The target is the molybdopterin synthase sulfur carrier subunit from Alphaproteobacteria.

Target sequence: MRIRYFARIREQVGIAQEDVALPQNLSTIGDFVDWLEARGDNFARALADRNAVRVAVDQLHREHDEALDPKALEIALFPPMTGG

Starting binder sequence: QNQQLKELDKLIDEFIKKVKKLVPGDDEDFEKAKKKMKKAAKKGLKKGSFKKLMYQLQYILLYELDLDDKELKKVSDAFKELMKKIRKVMKRQ

Predicted complex (target, then binder):
Amino acid sequence: MRIRYFARIREQVGIAQEDVALPQNLSTIGDFVDWLEARGDNFARALADRNAVRVAVDQLHREHDEALDPKALEIALFPPMTGG
Amino acid sequence: QNQQLKELDKLIDEFIKKVKKLVPGDDEDFEKAKKKMKKAAKKGLKKGSFKKLMYQLQYILLYELDLDDKELKKVSDAFKELMKKIRKVMKRQ
């Protein structure tokens, strides 16, 4: 499964994309973001404000409380365009 | 609905013209972003969720143009104006 990082999040994480094996215990998009946040200091800084992190799964925007599709091929993280 | 779709298409055309002046990119990338944004807007009009459409359009723009943080900030005001106009179209019936 591929993770892509955009804009500010890419800059703070330090990479544009990576291939990962997801833990089997991730139920929601929010659980996935929590898992990423725990991976290191750059991830923690990039993802600290949950309201400033948007997620697309297989190119479709999803809310953090939505179930994570275990067959997802790509997850993208991006900031909102303007605060809100 | 057909009139609303035509208006949405026009708004997205005008928005992409503004974005071309603000950020670098190939014409092919701008055309692809435009087409995907129009397709998403048609789906958003049918579903009636303005917030979901706004996030989807932002994602398409970022993905297809590969915008960095500075470029995203440059287009931010134009995107806000687009979303205000789209909201008005979606409120009509």

All structures and binding effects described here were computed, and none was measured in a laboratory.

The first variant combined Y59S and D66F. The binder's Y59 had rested against target A56, Q59, A76 and F78, while its D66 formed a salt bridge with target R10. The pair rendered the binder less potent in the prediction, so the starting design remained the running best. No reliable bound arrangement emerged. Losing either a broadly packed ring or a charge pair could have been responsible.

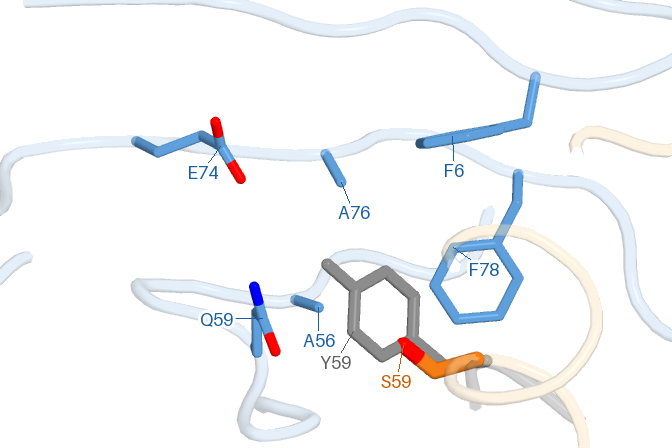
Y59S near target A56, Q59, A76 and F78, with the old side chain gray, the new one orange and target residues blue. Each close-up shows one of several predicted models, with close polar atoms joined by dashes; a bond that most other predictions lack is treated as absent in the text.

L72V shortened a leucine in binder helix 4 that touched target M81. The modeled complex suggested that binding was essentially unchanged, and the mutation was not kept. Valine still reached M81, so a smaller hydrophobic side chain seemed sufficient.

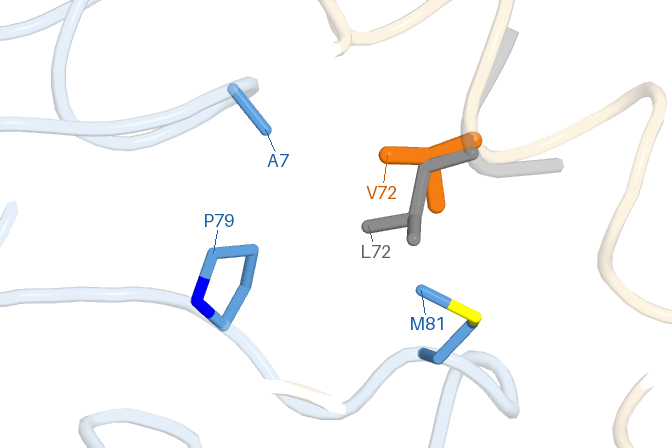
L72V beside target A7, P79 and M81.

Y55Q replaced a helix 3 tyrosine that hydrogen-bonded to target R54 and lay against both R54 and H61. My read on the prediction was a probable loss in affinity. Glutamine touched and hydrogen-bonded to H61 but let go of R54, suggesting that this position needed to cover both.

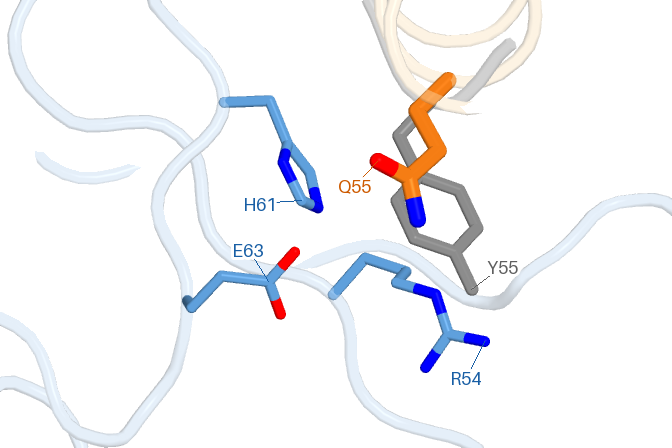
Y55Q with target R54, H61 and E63.

L62S put a small polar residue where the binder's leucine had met target F78. In silico, affinity hardly moved, and the running best stood. Serine only grazed target F6 and F78, and the binder's Y63 lost its hydrogen bond to target Q59. The contacts did not explain why this cost so little.

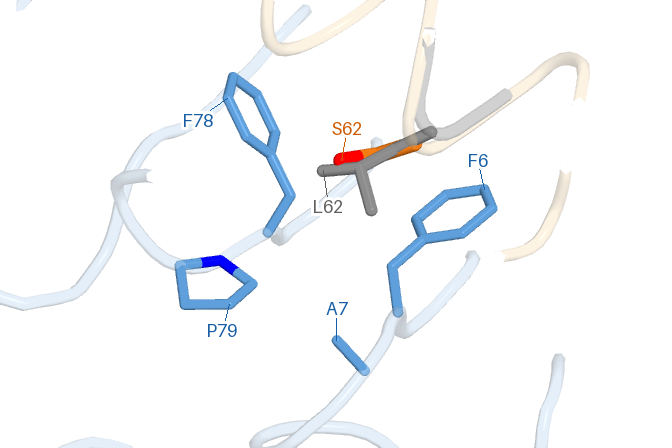
L62S near target F6 and F78.

Y63W and D68Y came together. The binder's Y63 had hydrogen-bonded to target R4 and Q59 and packed against those two and F6; its loop residue D68 only brushed target A7 and E11. This variant was predicted to bind less strongly than the running best. Tryptophan kept the packing and added target E74 but made neither hydrogen bond, while Y68 leaned on target R10. The extra bulk may have been a poor trade for polar contacts.

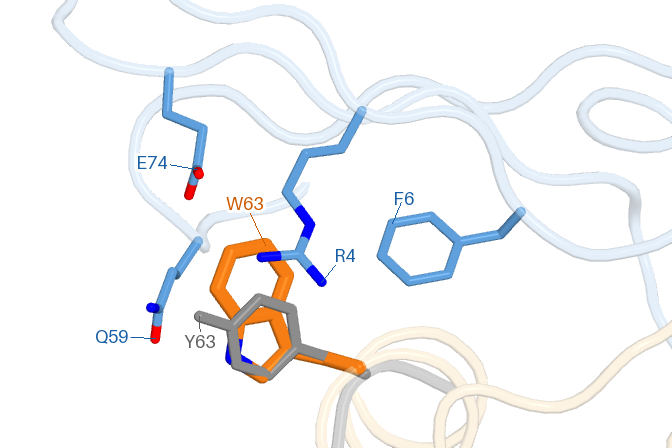
Y63W among target R4, F6, Q59 and E74.

Next were Q58E and D69N. The binder's Q58 had touched target P80 and M81 and hydrogen-bonded to the backbone of P79 and M81. Its D69 touched target R8 and made a backbone hydrogen bond to E11, with the two acids close together. With both mutations included, the binder was expected to outbind the running best, and it took over that role. E58 formed a salt bridge with target R54 while keeping the P80 and M81 contacts, and N69 settled against target A7, R8 and E11. A new charge pair and relief of a repulsion were both plausible reasons.

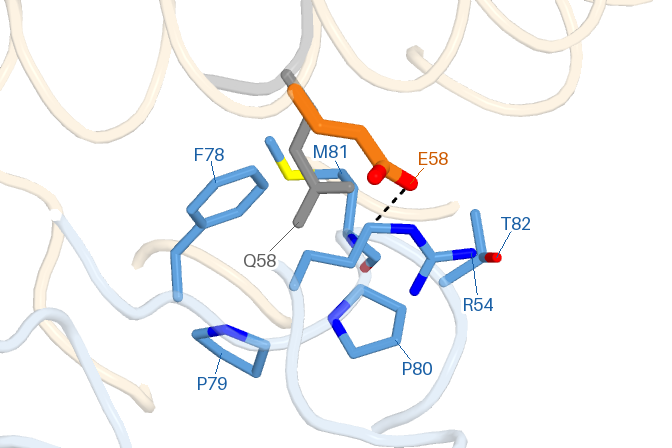
Q58E with target R54, P79, P80 and M81.

Y55S and Q56N shortened two neighbors on helix 3. Y55 had engaged target R54 and H61, and Q56 had touched target L60 and hydrogen-bonded to the backbone of Q59 and H61. The mutations rendered the binder far less potent in the model. Serine retained only H61, and asparagine only the bond to the H61 backbone. Both were probably too short to span the original partners.

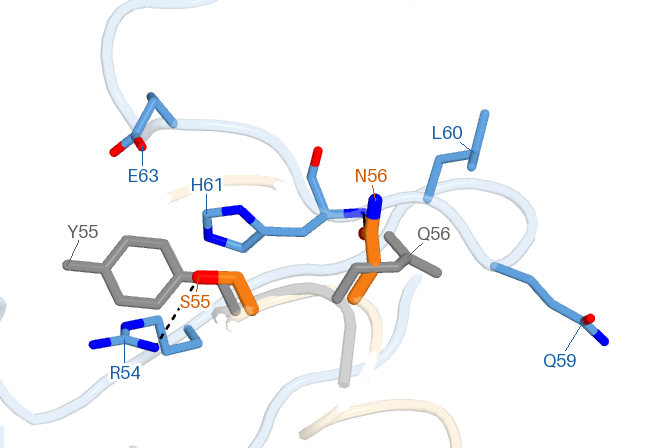
Y55S and Q56N facing target R54, Q59, L60 and H61.

Y59E and L72E introduced acids where the binder had packed against target A56, Q59, A76 and F78, and against M81, respectively. The modeling suggested much looser binding than for the running best. The complex could not be placed with confidence. Burying carboxylates against largely nonpolar surfaces is costly, which was the likely trouble.

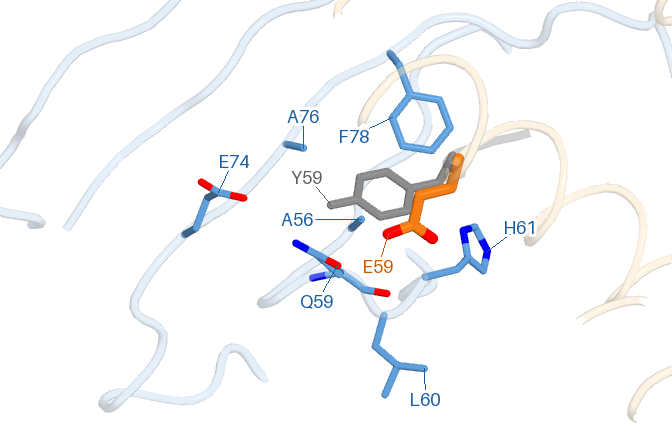
Y59E near target A56, Q59, A76 and F78.

D68W and N69K altered the approach to helix 4, where the binder's D68 had skimmed target A7 and its N69 had contacted A7, R8 and E11. I read the prediction as a large loss in affinity. There was no trustworthy complex to inspect, though a bulky indole, or a lysine near target R8 and R10, might have been hard to accommodate.

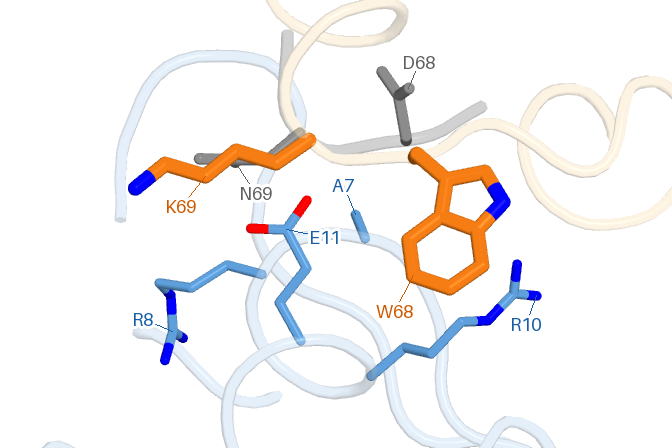
N69K and D68W beside target A7, R8, R10 and E11.

E58D was paired with L72E. The binder's E58 had held the salt bridge to target R54 and contacted P80 and M81, and its L72 also touched M81. In silico, the pair lowered affinity. Aspartate stayed on P80 and M81 and touched target F78, but lacked the salt bridge, while E72 remained against M81. Shorter reach at 58 or a charge beside the methionine could each have hurt.

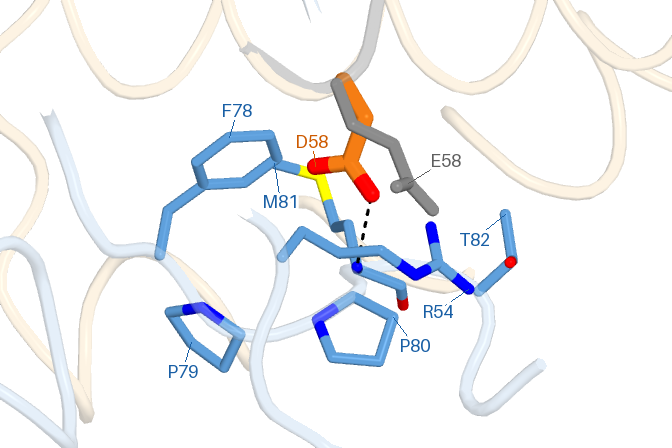
E58D with target R54, F78, P80 and M81.

Q56T and Y63K replaced the binder's glutamine along target Q59, L60 and H61 and its ring against target R4 and F6. The variant bound less strongly than the running best in the calculation. Threonine made no lasting contact, and lysine scarcely reached R4, F6 or Q59. The loss probably reflected two weakened anchors, with lysine also an unpromising neighbor for an arginine.

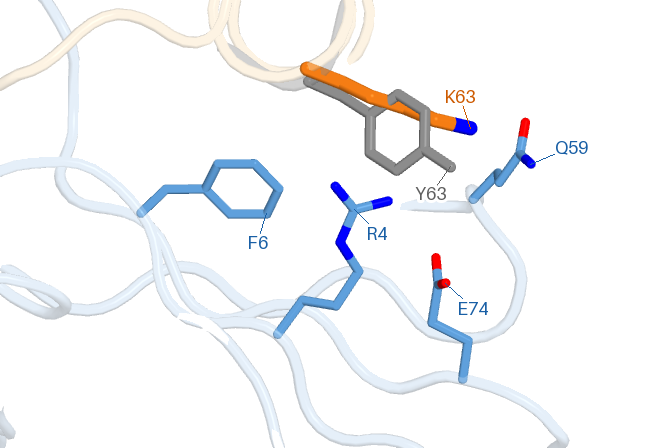
Y63K near target R4, F6 and Q59.

Y55R, on its own, exchanged the tyrosine that hydrogen-bonded to target R54 and covered R54 and H61. With arginine in place, the binder was predicted to outbind the running best, and the mutation was carried forward. R55 packed against both residues despite sharing a positive charge with R54. Guanidinium groups can stack, and nearby acids might have softened the repulsion, but the contacts alone did not account for the gain.

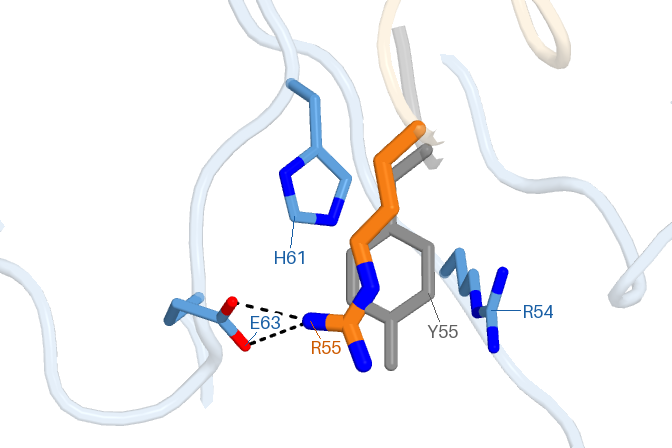
Y55R with target R54, H61 and E63.

R55I and L61K then changed that arginine, which lay on target R54 and H61, and a binder leucine that had come to touch target M81. Together they rendered the binder much less potent by prediction. No dependable binding mode was found. Isoleucine may have lacked the reach, or lysine may have suited the methionine poorly.

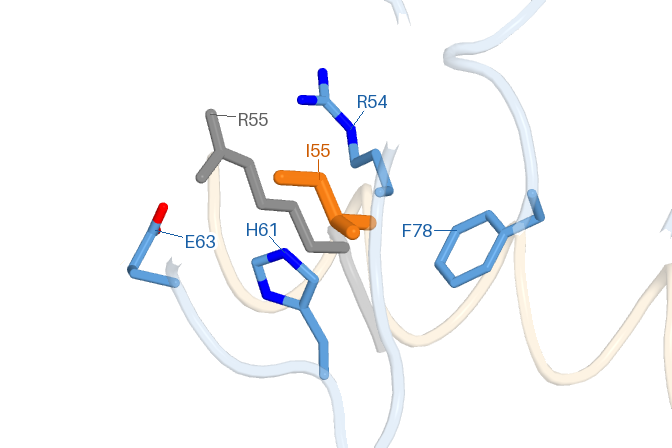
R55I near target R54, H61 and F78.

K51Y and N69Y placed tyrosines where the binder's K51 had formed a salt bridge with target E63 and its N69 had touched target A7 and R8. The modeled complex suggested greatly loosened binding. Y51 found no stable partner, and Y69 made only glancing contact with A7, R8 and E11. Apparently a charge pair was given up without either ring finding useful packing.

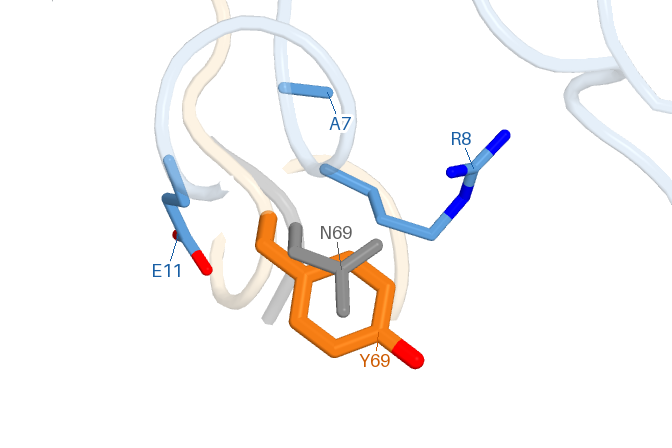
N69Y beside target A7, R8 and E11.

E58D returned, this time with L67A. The binder's E58 had paired with target R54 and contacted F78, P80 and M81, whereas loop residue L67 only brushed target A7 and M81. My reading of the model was a steep drop in affinity. Aspartate kept the salt bridge here, along with M81, but lost F78 and P80; alanine barely reached A7. The salt bridge alone therefore seemed insufficient, although removing L67 might also have unsettled the binder's loop.

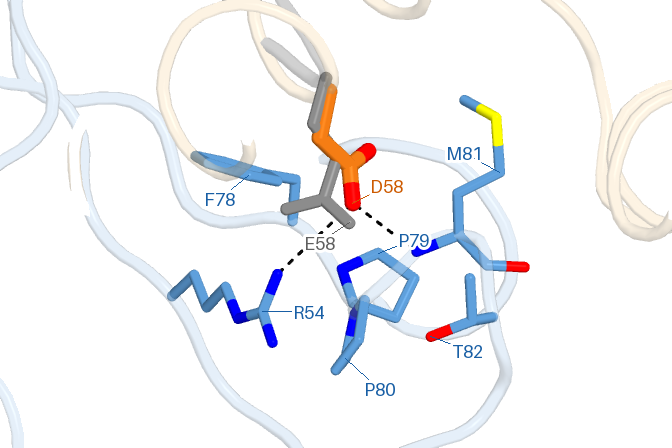
E58D alongside target R54, F78, P80 and M81.

R55F and L61Y put aromatic rings in place of the binder's arginine on target R54 and H61 and its leucine on target M81. In silico, affinity fell sharply. Both rings retained those partners, so the contacts offered little explanation. Position 55 may have needed a polar tip, or tyrosine may have crowded position 61.

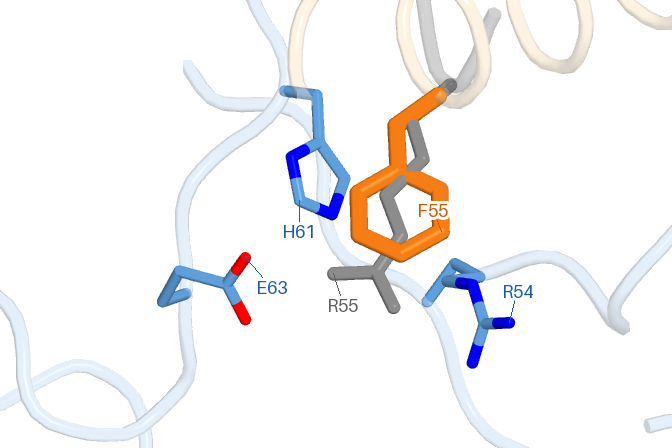
R55F with target R54 and H61.

R55K and Y63F were conservative changes to the binder residues lying on target R54 and H61 and on target R4 and F6, respectively. The variant was computed to bind about as strongly as the running best and was not adopted. Lysine kept both contacts and added a salt bridge with target E63, while phenylalanine preserved the ring's packing. A long cation and a six-membered ring seemed adequate, unless opposing effects had canceled.

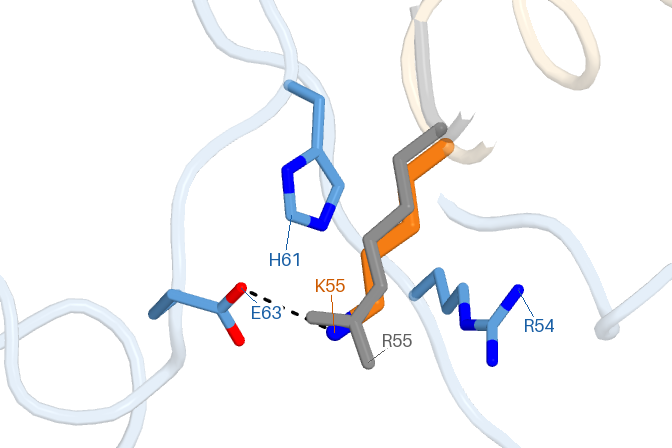
R55K with target R54, H61 and E63.

L62I and N69S changed the binder's leucine on target F78 and its asparagine on target A7 and R8. Provided both were included, the binder was expected to outbind the running best, which it replaced. Isoleucine contacted target F6 and M81 as well as F78, and S69 hydrogen-bonded to target E11 through both backbone and side chain. Wider hydrophobic packing and a compact donor beside the acid could each have contributed.

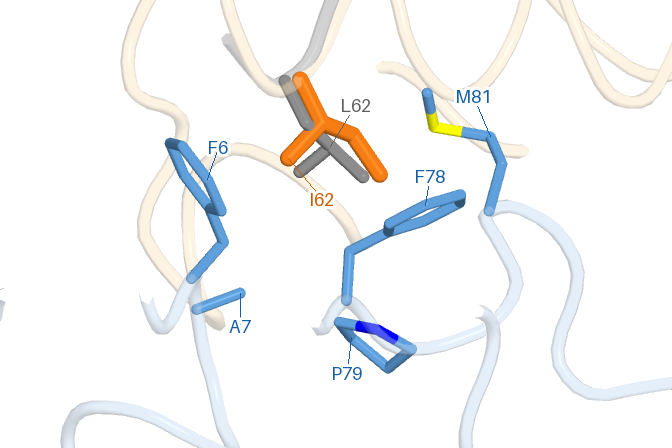
L62I among target F6, F78 and M81.

Y59F and L72V trimmed the binder's tyrosine on target A56, Q59 and F78 and its leucine on target M81. The pair rendered the binder more potent in the prediction and became the running best. Both residues kept their partners, and the binder's Y63 regained a hydrogen bond to target Q59. L72V had been neutral earlier, which hinted that dropping the hydroxyl helped, but the background had changed and Y59F was never tested alone.

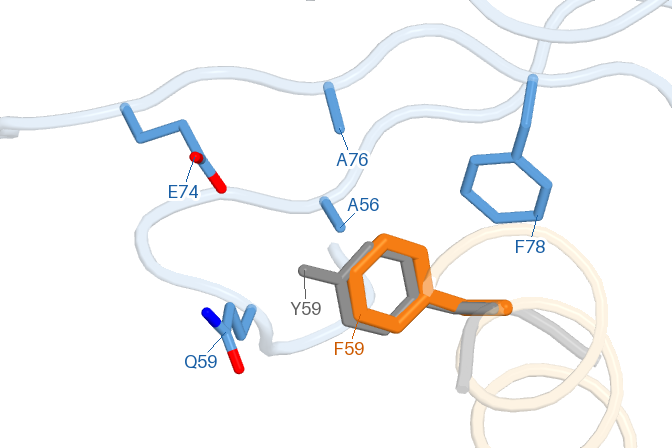
Y59F near target A56, Q59 and F78.

That variant was the best overall, carrying Y55R, Q58E, Y59F, L62I, D69S and L72V relative to the start. Its modeled interface was confident, and its predicted binding was far better than the starting design's.

Final binder sequence: QNQQLKELDKLIDEFIKKVKKLVPGDDEDFEKAKKKMKKAAKKGLKKGSFKKLMRQLEFILIYELDLDSKEVKKVSDAFKELMKKIRKVMKRQ

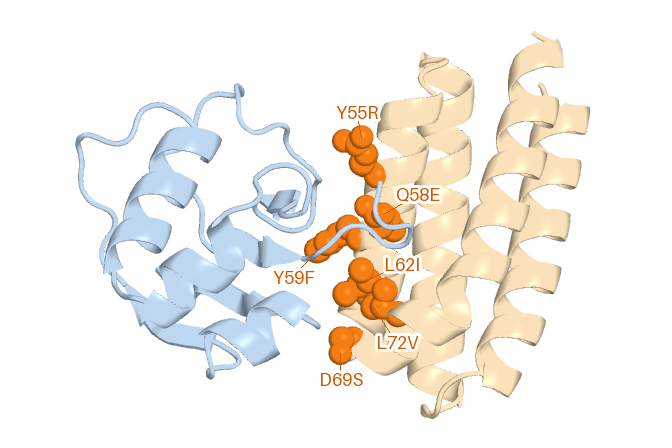
The final complex, with the target pale blue, the binder pale orange and side chains that differ from the start as orange spheres.

The predictions favored a binder whose helix 3 carried most of the interface. It presented an aromatic ring at 59 against target A56, Q59 and F78, isoleucine at 62 across target F6, F78 and M81, and tyrosine or phenylalanine at 63 on target R4 and F6. Around these, the models preferred arginine or perhaps lysine at 55 over target R54 and H61, glutamine at 56 along the target backbone, and glutamate at 58 reaching both R54 and M81. Binder L61, V72, V75 and F79 gave target M81 a hydrophobic surround. At the edges, the favored designs kept the binder's K51 and D66, seen pairing with target E63 and R10, and placed a small neutral polar residue at 69 beside target E11.

The predictions disfavored variants with shortened side chains at 55, 56 or 58, a small or charged residue at 59, tryptophan or lysine at 63, new charges against target M81, or bulky residues at 68 and 69. Most of those mutations came in pairs, so their individual costs remained uncertain.